# Editing a minibinder against an Aphanomyces DJ-1/PfpI protein

The target was a DJ-1/PfpI domain-containing protein from Aphanomyces.

Target sequence: MATAPSALIPVANGSEEIETVCIQDVLVRGGVNVTLAAVGGDEKNVVKMSRGLHIKADVSIDECVDKSFDLIVLPGGLPGANHLRDSNPLIDMLRRQKESGKWYGAMCAALLLSFIITSC

Starting binder sequence: MSEEEFFQFMRNIGKKQETALDFRRFMMVAFALMPYLPNPKKEKEIMKLYKEYQKAGEKMVKALEDGASEKELEKALDEFMKAFKKLFKEMKNN

A model of the two together, with the target as the first chain:
């Protein structure tokens, strides 16, 4: 019996609501254990999305730095993508994801962040 | 997970998308997970394979809209996965 795959969706103030929800919905429907992690949210891990929706994440990104995920998938949205790019814990995790040969991806505006990681 | 395990993983996620809209959303997520290595010399081939990927995905979407049998859905999903793998591998190469 195989353990269900794990995924991290980091989300920040200004992240794109539809992209975030689509990633979450597709992966959960597919049987993936998804962790929604706030990057720069409030004390309750709530972020205000690009179109004004407030979403409560499961954890903060700081709680994830020592964890391993089969996938890391970044939503787009501005300024959300900039906040994700500027998160040292997330960048460190993405570098480790690449170095370990695990999987990661990004929507639209977050794609620039992926190029930065591949340039390392 | 290995590359082959990843393809099986993506197929399993795709299989669990119950509606045409779910599968369109899945196509977007699946594309986001492909490696992206910019290579201007390959742009034409990548665009060709992207169109084939979209076409295969639309066949699966149509099968879902039409209420196709489970056998027909599996066939469409297999064709989609073939297109996904081709595009994935072309985008991975330098």
């Amino acid at each position: 019996m195989a353990t269900a795959p794990s995924a991290l969706i980091p989300v920040a103030n200004g992240s794109e609501e539809i992209e975030t929800v689509c990633i979450q919905d597709v992966l959960v429907r597919g049987g993936v254990n998804v962790t929604l992690a706030a990057v720069g949210g409030d004390e309750k891990n709530v972020v205000k999305m690009s179109r004004g929706l407030h979403i409560k994440a499961d954890v903060s990104i700081d709680e994830c730095v020592d964890k391993s995920f089969d996938l890391i998938v970044l939503p787009g949205g501005l300024p959300g993508a900039n906040h994700l790019r500027d998160s040292n814990p997330l960048i460190d995790m993405l570098r480790r994801q690449k170095e370990s040969g695990k999987w990661y991806g990004a929507m639209c505006a977050a794609l620039l962040l992926s190029f930065i990681i591949t340039s390392c | 997970m290995s590359e082959e395990e990843f393809f099986q993983f993506m197929r399993n996620i795709g299989k669990k998308q119950e509606t045409a809209l779910d599968f369109r959303r899945f196509m977007m997520v699946a594309f986001a997970l492909m490696p992206y290595l910019p290579n201007p010399k390959k742009e034409k081939e990548i665009m060709k394979l992207y169109k084939e990927y979209q076409k295969a995905g639309e066949k699966m979407v149509k099968a879902l809209e039409d209420g196709a049998s489970e056998k027909e859905l599996e066939k469409a999903l297999d064709e989609f996965m073939k297109a996904f793998k081709k595009l994935f591998k072309e985008m991975k190469n330098n």

All structures and outcomes here were predicted by computer, and none was measured.

## 1. L33F

L33F, in the binder's second helix, improved predicted binding. Leu33 had rested against target Leu71 alone, whereas Phe33 also reached Val73, Tyr104 and Gly105. The larger ring probably covered these mostly nonpolar target strands more fully. The edit was carried forward.

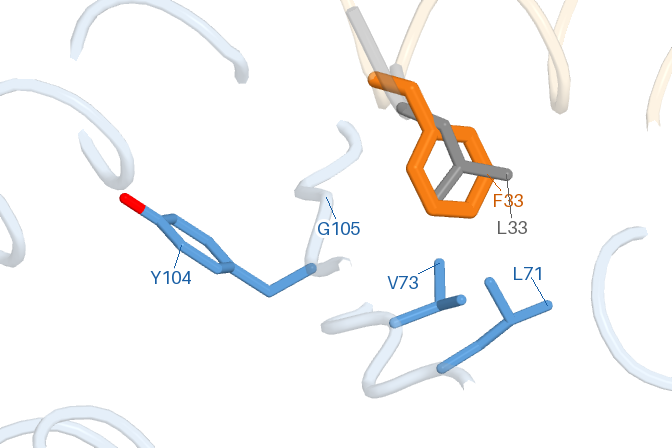
L33F beside target Leu71, Val73, Tyr104 and Gly105, with the old side chain gray, the new one orange and target residues blue. Throughout, dashed lines are the polar contacts of just the one model drawn; a bond that most other predictions lack is treated as absent in the text.

## 2. V29E+P35Y

This mutant ranked far lower than the best design so far and could not be placed reliably on the target. Binder Val29, in helix 2, had sat against target Ile23 and Val26, while loop residue Pro35 had no consistent partner. A charge on that greasy patch was the likelier problem, though replacing proline could also have altered the loop.

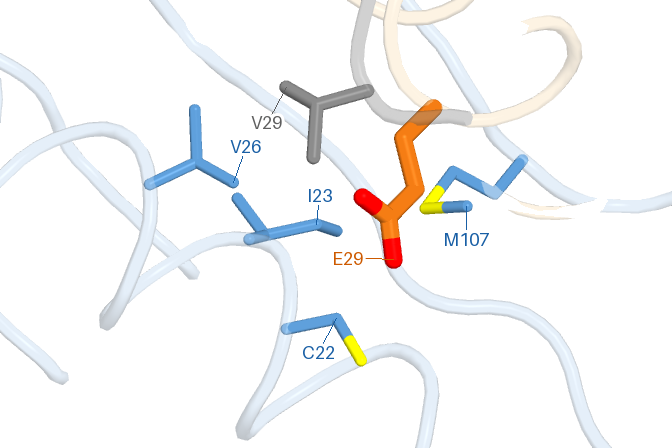
V29E with target Cys22, Ile23, Val26 and Met107.

## 3. D22E

Predicted binding was reduced by D22E in helix 2. The longer acid kept the salt bridge to target Arg29 and no longer sat near the like-charged Asp25. Elsewhere, however, binder Arg25 lost its salt bridge to target Asp25, and binder Ala32 lost contact with target Met107, which may have outweighed that relief.

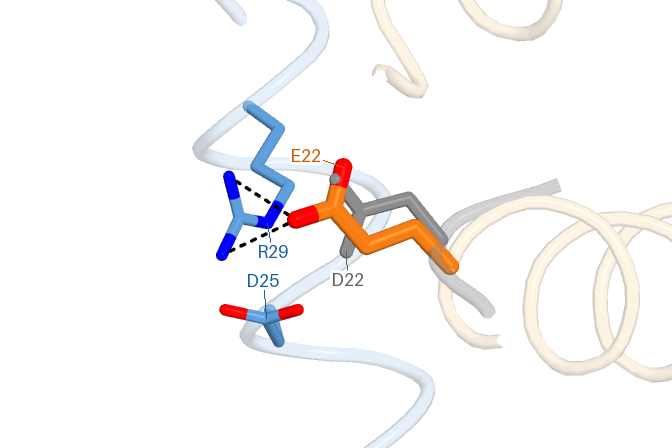
D22E with target Asp25 and Arg29.

## 4. A32Y

A32Y brought a large predicted loss. Binder Ala32, in helix 2, had nestled against target Ala106 and Met107, with a backbone-to-backbone hydrogen bond to Ala106. The mutant had no trustworthy binding geometry, plausibly because such a close approach left no room for a tyrosine ring.

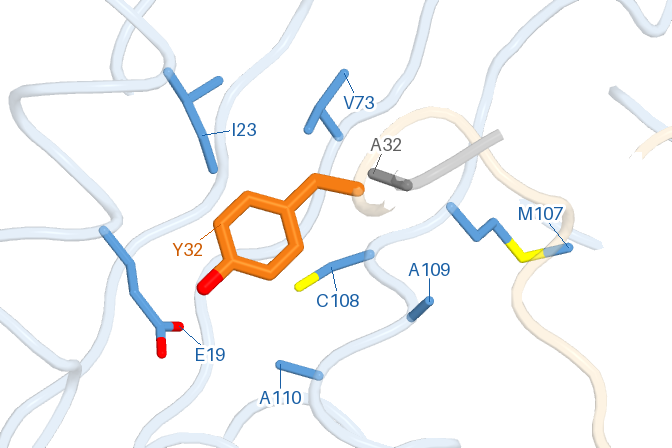
A32Y among target residues including Ile23, Val73 and Met107.

## 5. I13L+F33E

I13L+F33E was expected to be a much weaker binder, and its position on the target was uncertain. Binder Ile13, in helix 1, had touched target Gly30, and Phe33 had covered the strands around target Leu71. Trading that ring for a carboxylate, which is costly to bury, looked the harsher change, but the edits were not separated.

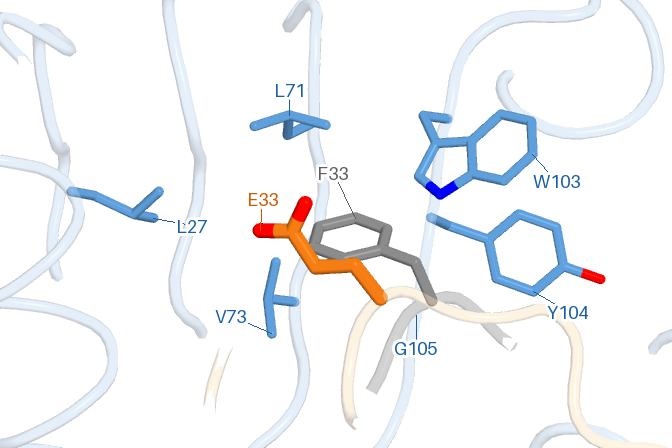
F33E facing target Leu71, Val73, Tyr104 and Gly105.

## 6. F6Y+Y36N

Predicted binding fell sharply with F6Y+Y36N, leaving no dependable model of the complex. Binder Phe6, in helix 1, had leaned on target Trp103, while loop residue Tyr36 only grazed target Leu113. Either the added hydroxyl in a nonpolar contact or the loss of the loop's ring could have been responsible.

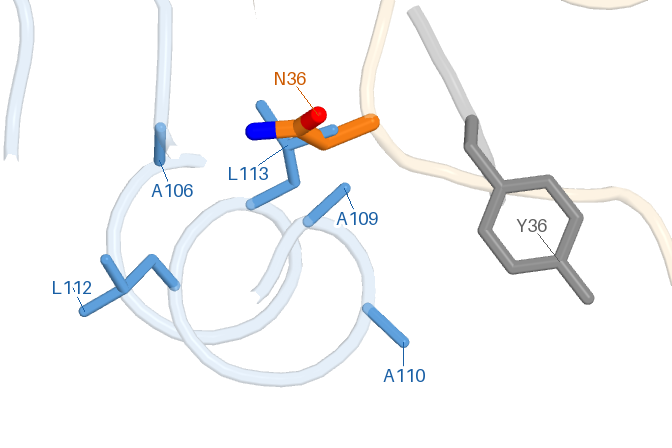
Y36N, laid onto the earlier design's pose, near target Ala106, Leu112 and Leu113.

## 7. F6L+D22K

F6L+D22K ranked far lower, and how it would sit on the target was unclear. Leucine removed the binder ring that had met target Trp103. Lysine put a positive charge where binder Asp22 had paired with target Arg29, presumably turning attraction into repulsion. Either edit may have contributed.

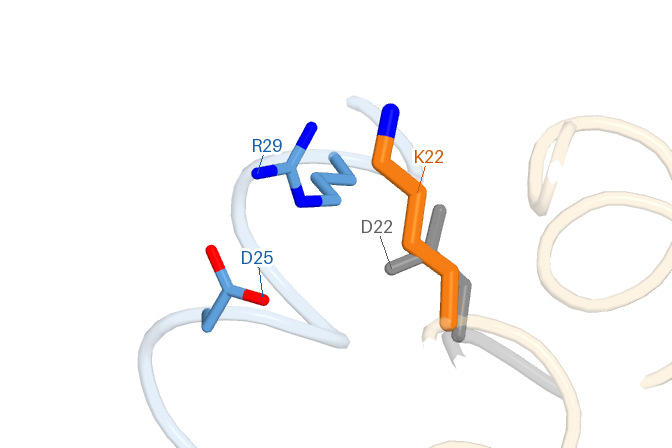
D22K with target Asp25 and Arg29.

## 8. R25K

R25K, in helix 2, gave a predicted gain and was kept alongside L33F. Like the arginine, binder Lys25 lay against target Cys22 and formed a salt bridge with Asp25. It also sat near the positive charge of target Arg29, so the contacts did not explain the gain.

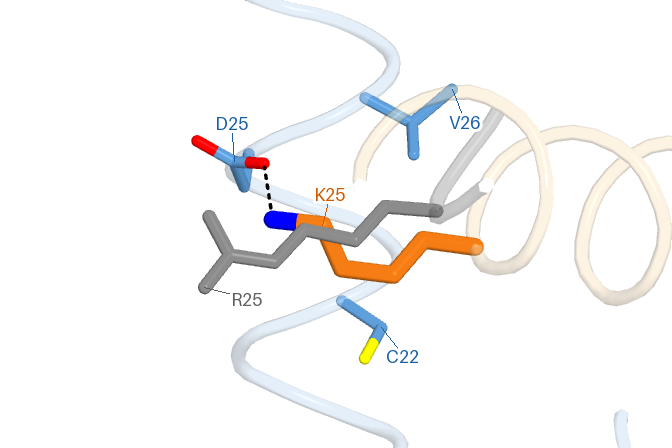
R25K with target Cys22, Asp25 and Val26.

## 9. M1Q+D22E

With M1Q+D22E, predicted binding was essentially unchanged, and the pair was not kept. At the binder's N terminus, Gln1 lost the packing and backbone hydrogen bond that Met1 had made with target Trp103, while Glu22 retained the salt bridge to target Arg29. The binder shifted, bringing its Phe9 onto Trp103 as its Phe88 left, which may have compensated.

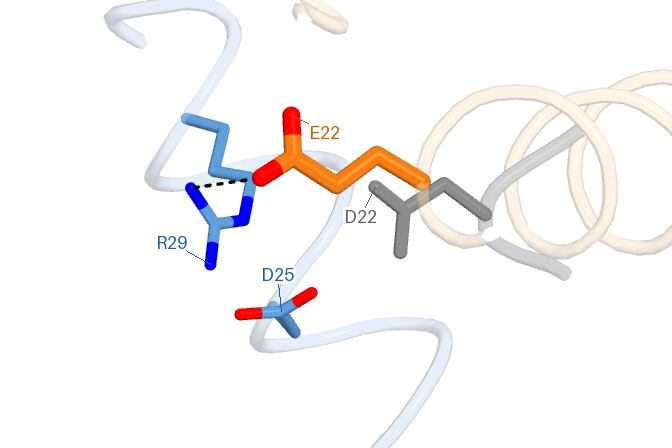
D22E beside target Asp25 and Arg29.

## 10. F6W+I13M

Together, these helix 1 edits were expected to hurt badly. Binder Trp6 kept contact with target Trp103 and added Leu71, while position 13 moved from target Gly30 and Val32 to Val26 and Leu27. The contacts gave no clear cause, though the bulkier ring or the longer methionine may have fitted poorly.

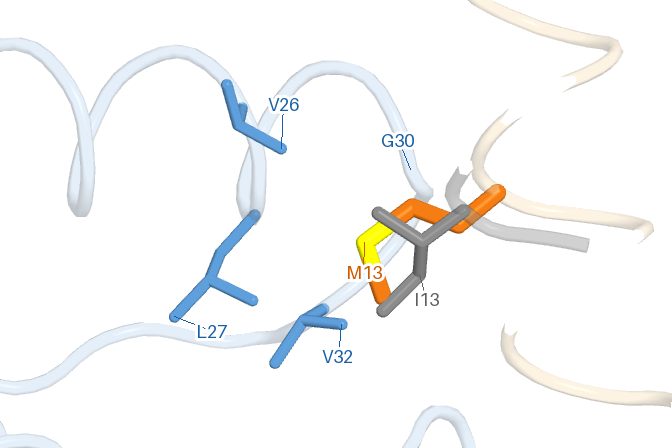
I13M with target Val26, Leu27, Gly30 and Val32.

## 11. Q17N

Q17N, in the loop between the first two helices, ranked lower. Binder Gln17 had hydrogen-bonded to the backbone of target Val26 and lain along Arg29. Asn17 touched both but hydrogen-bonded to Arg29 instead, suggesting that an amide one carbon shorter could not reach the Val26 backbone.

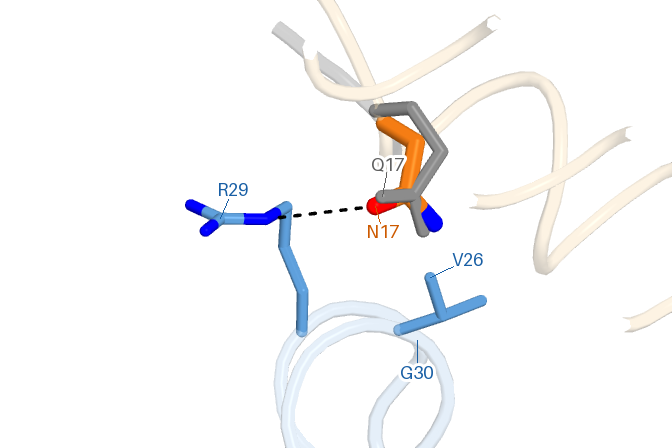
Q17N with target Val26, Arg29 and Gly30.

## 12. S2T+F33P

A large predicted loss followed S2T+F33P. Binder position 2 only brushed target Trp103 before and after, but Pro33 kept just Leu71 of the ring's target partners. The binder shifted, its Val29 gaining target Cys22 and its Ala32 losing packing against target Ala106. Proline probably did most of the harm, since it both removes the ring and tends to disrupt helices.

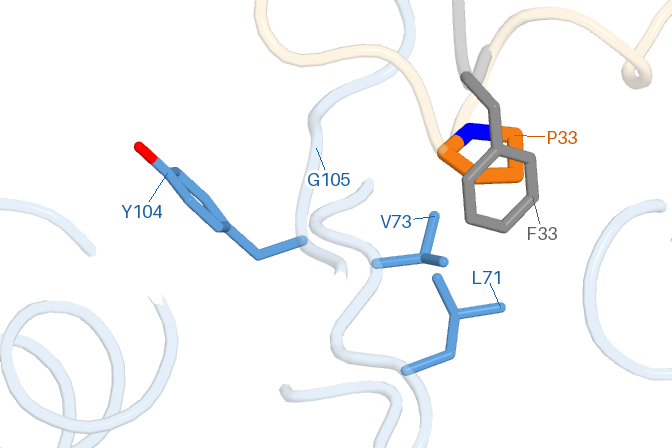
F33P with target Leu71, Val73, Tyr104 and Gly105.

## 13. Y36Q

Y36Q left predicted binding about the same and was not adopted. In the best design so far, binder Tyr36 lay against target Phe115 and Ile116, whereas Gln36 merely skimmed Ile117. Aromatic packing from this loop apparently added little.

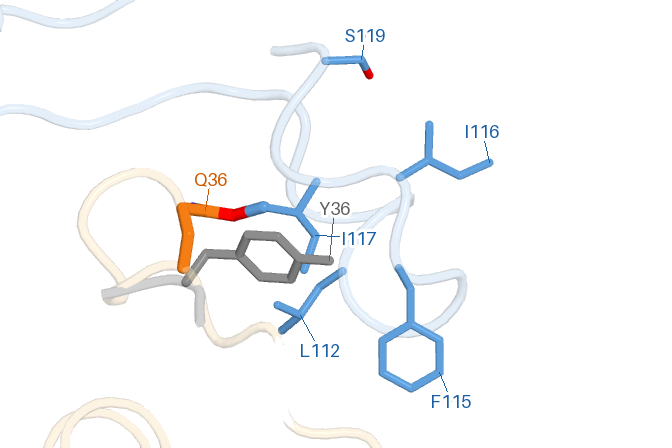
Y36Q near target Leu112, Phe115, Ile116 and Ile117.

## 14. K48R

K48R, in helix 3, made no appreciable difference to the ranking and was set aside. Neither side chain had a lasting contact with the target, and the positive charge was preserved.

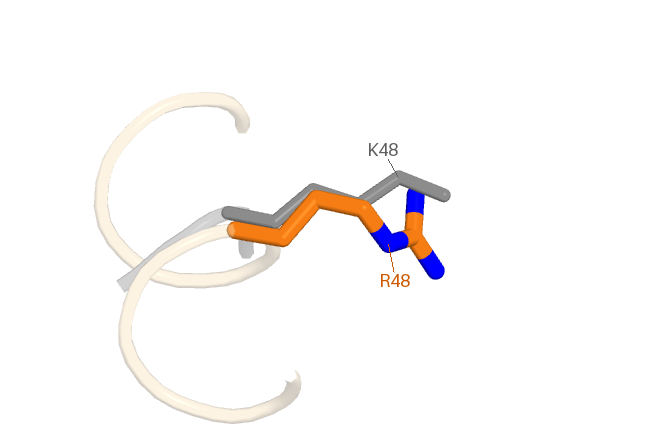
K48R, with no target residue close enough to be drawn.

## 15. F9L+L37N

F9L+L37N was expected to help, and both edits were carried forward. In helix 1, Leu9 kept the phenylalanine's contacts with target Pro5 and Leu71 but lost Val32. Binder Met1, Glu3 and Phe6 gained contacts with target Asp70, Trp103 and Leu71, respectively, so the smaller side chain may have let the helix settle in. Loop position 37 had no steady partner either way, but an indirect contribution could not be excluded.

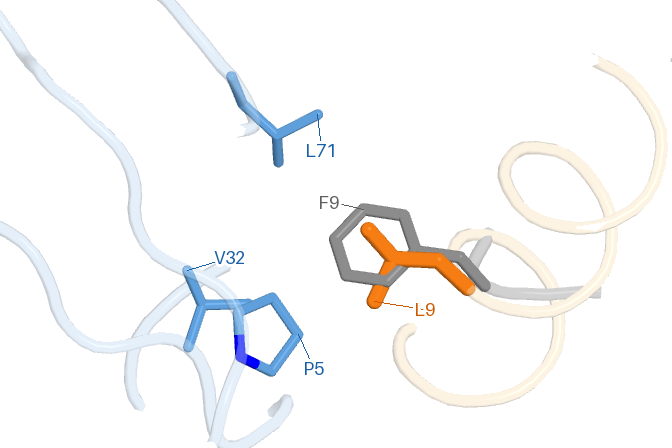
F9L with target Pro5, Val32 and Leu71.

## 16. Q17N

Made on the updated design, Q17N reduced predicted binding. The binder's hydrogen bond to the backbone of target Val26 disappeared, and Asn17 was left only grazing target Arg29. This again pointed to insufficient reach.

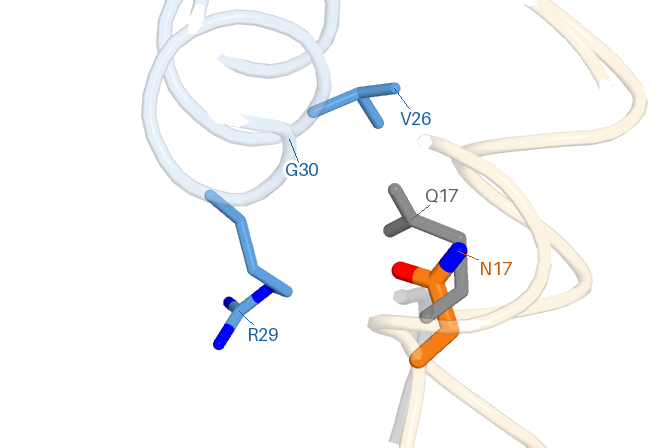
Q17N beside target Val26, Arg29 and Gly30.

## 17. Q17N+E74D

This mutant was expected to be a weaker binder than the best design so far. Asn17 again lacked the bond to target Val26 and hardly met Arg29, although binder Lys16 now leaned on that arginine. Binder position 74, in helix 4, had no stable target contact as either acid, making Q17N the likely cause.

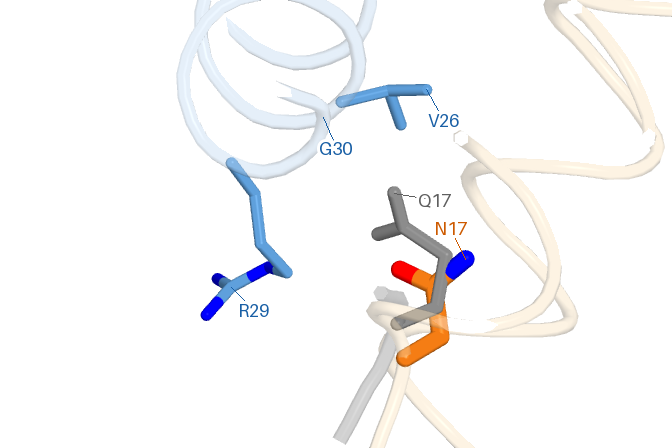
Q17N in the double mutant, with target Val26, Arg29 and Gly30.

## 18. E43R

E43R, in helix 3, ranked about level with the best design so far and was not retained. Binder Glu43 had made only glancing contact with target Phe115 and Ile116, and Arg43 made none that persisted. Charge seemed to matter little at this edge of the interface.

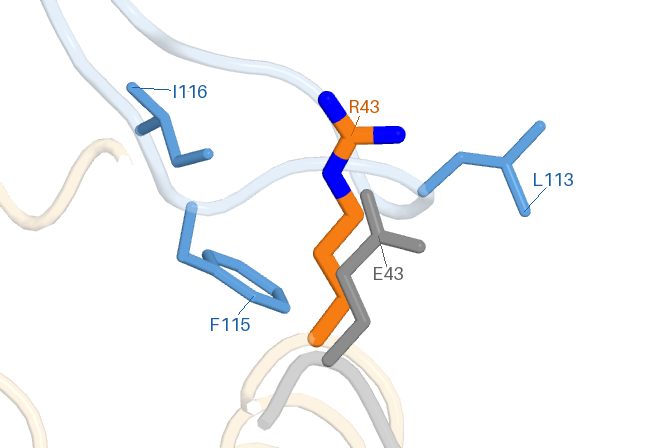
E43R near target Leu113, Phe115 and Ile116.

## The final design and what the target wants

The best design overall carried F9L+R25K+L33F+L37N. It ranked far higher than the start, and its interface was predicted with confidence.

Final sequence: MSEEEFFQLMRNIGKKQETALDFRKFMMVAFAFMPYNPNPKKEKEIMKLYKEYQKAGEKMVKALEDGASEKELEKALDEFMKAFKKLFKEMKNN

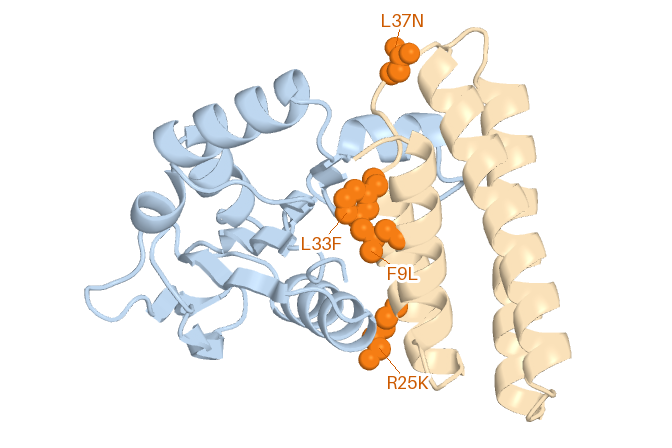
The final complex, with the target pale blue, the binder pale orange and side chains that differ from the start as orange spheres.

The predictions favored a nonpolar face on binder helix 2: phenylalanine at 33 over the target strands, valine at 29 against target Ile23 and Val26, and a small alanine at 32 where the backbones met. On helix 1, they favored Phe6, Leu9 and Ile13 across the target surface from Trp103 to Gly30, although these positions, like 29, were only edited in pairs.

Among polar binder residues, the predictions preferred glutamine at 17 to reach the target Val26 backbone, an acid at 22 to pair with target Arg29, and lysine at 25 opposite target Asp25. Binder positions 36, 43 and 48 tolerated the single edits tried. The predictions argued against bulk at 32 and a shorter amide at 17 and, less directly, against charge at 29 or 33, proline at 33 and a positive residue at 22.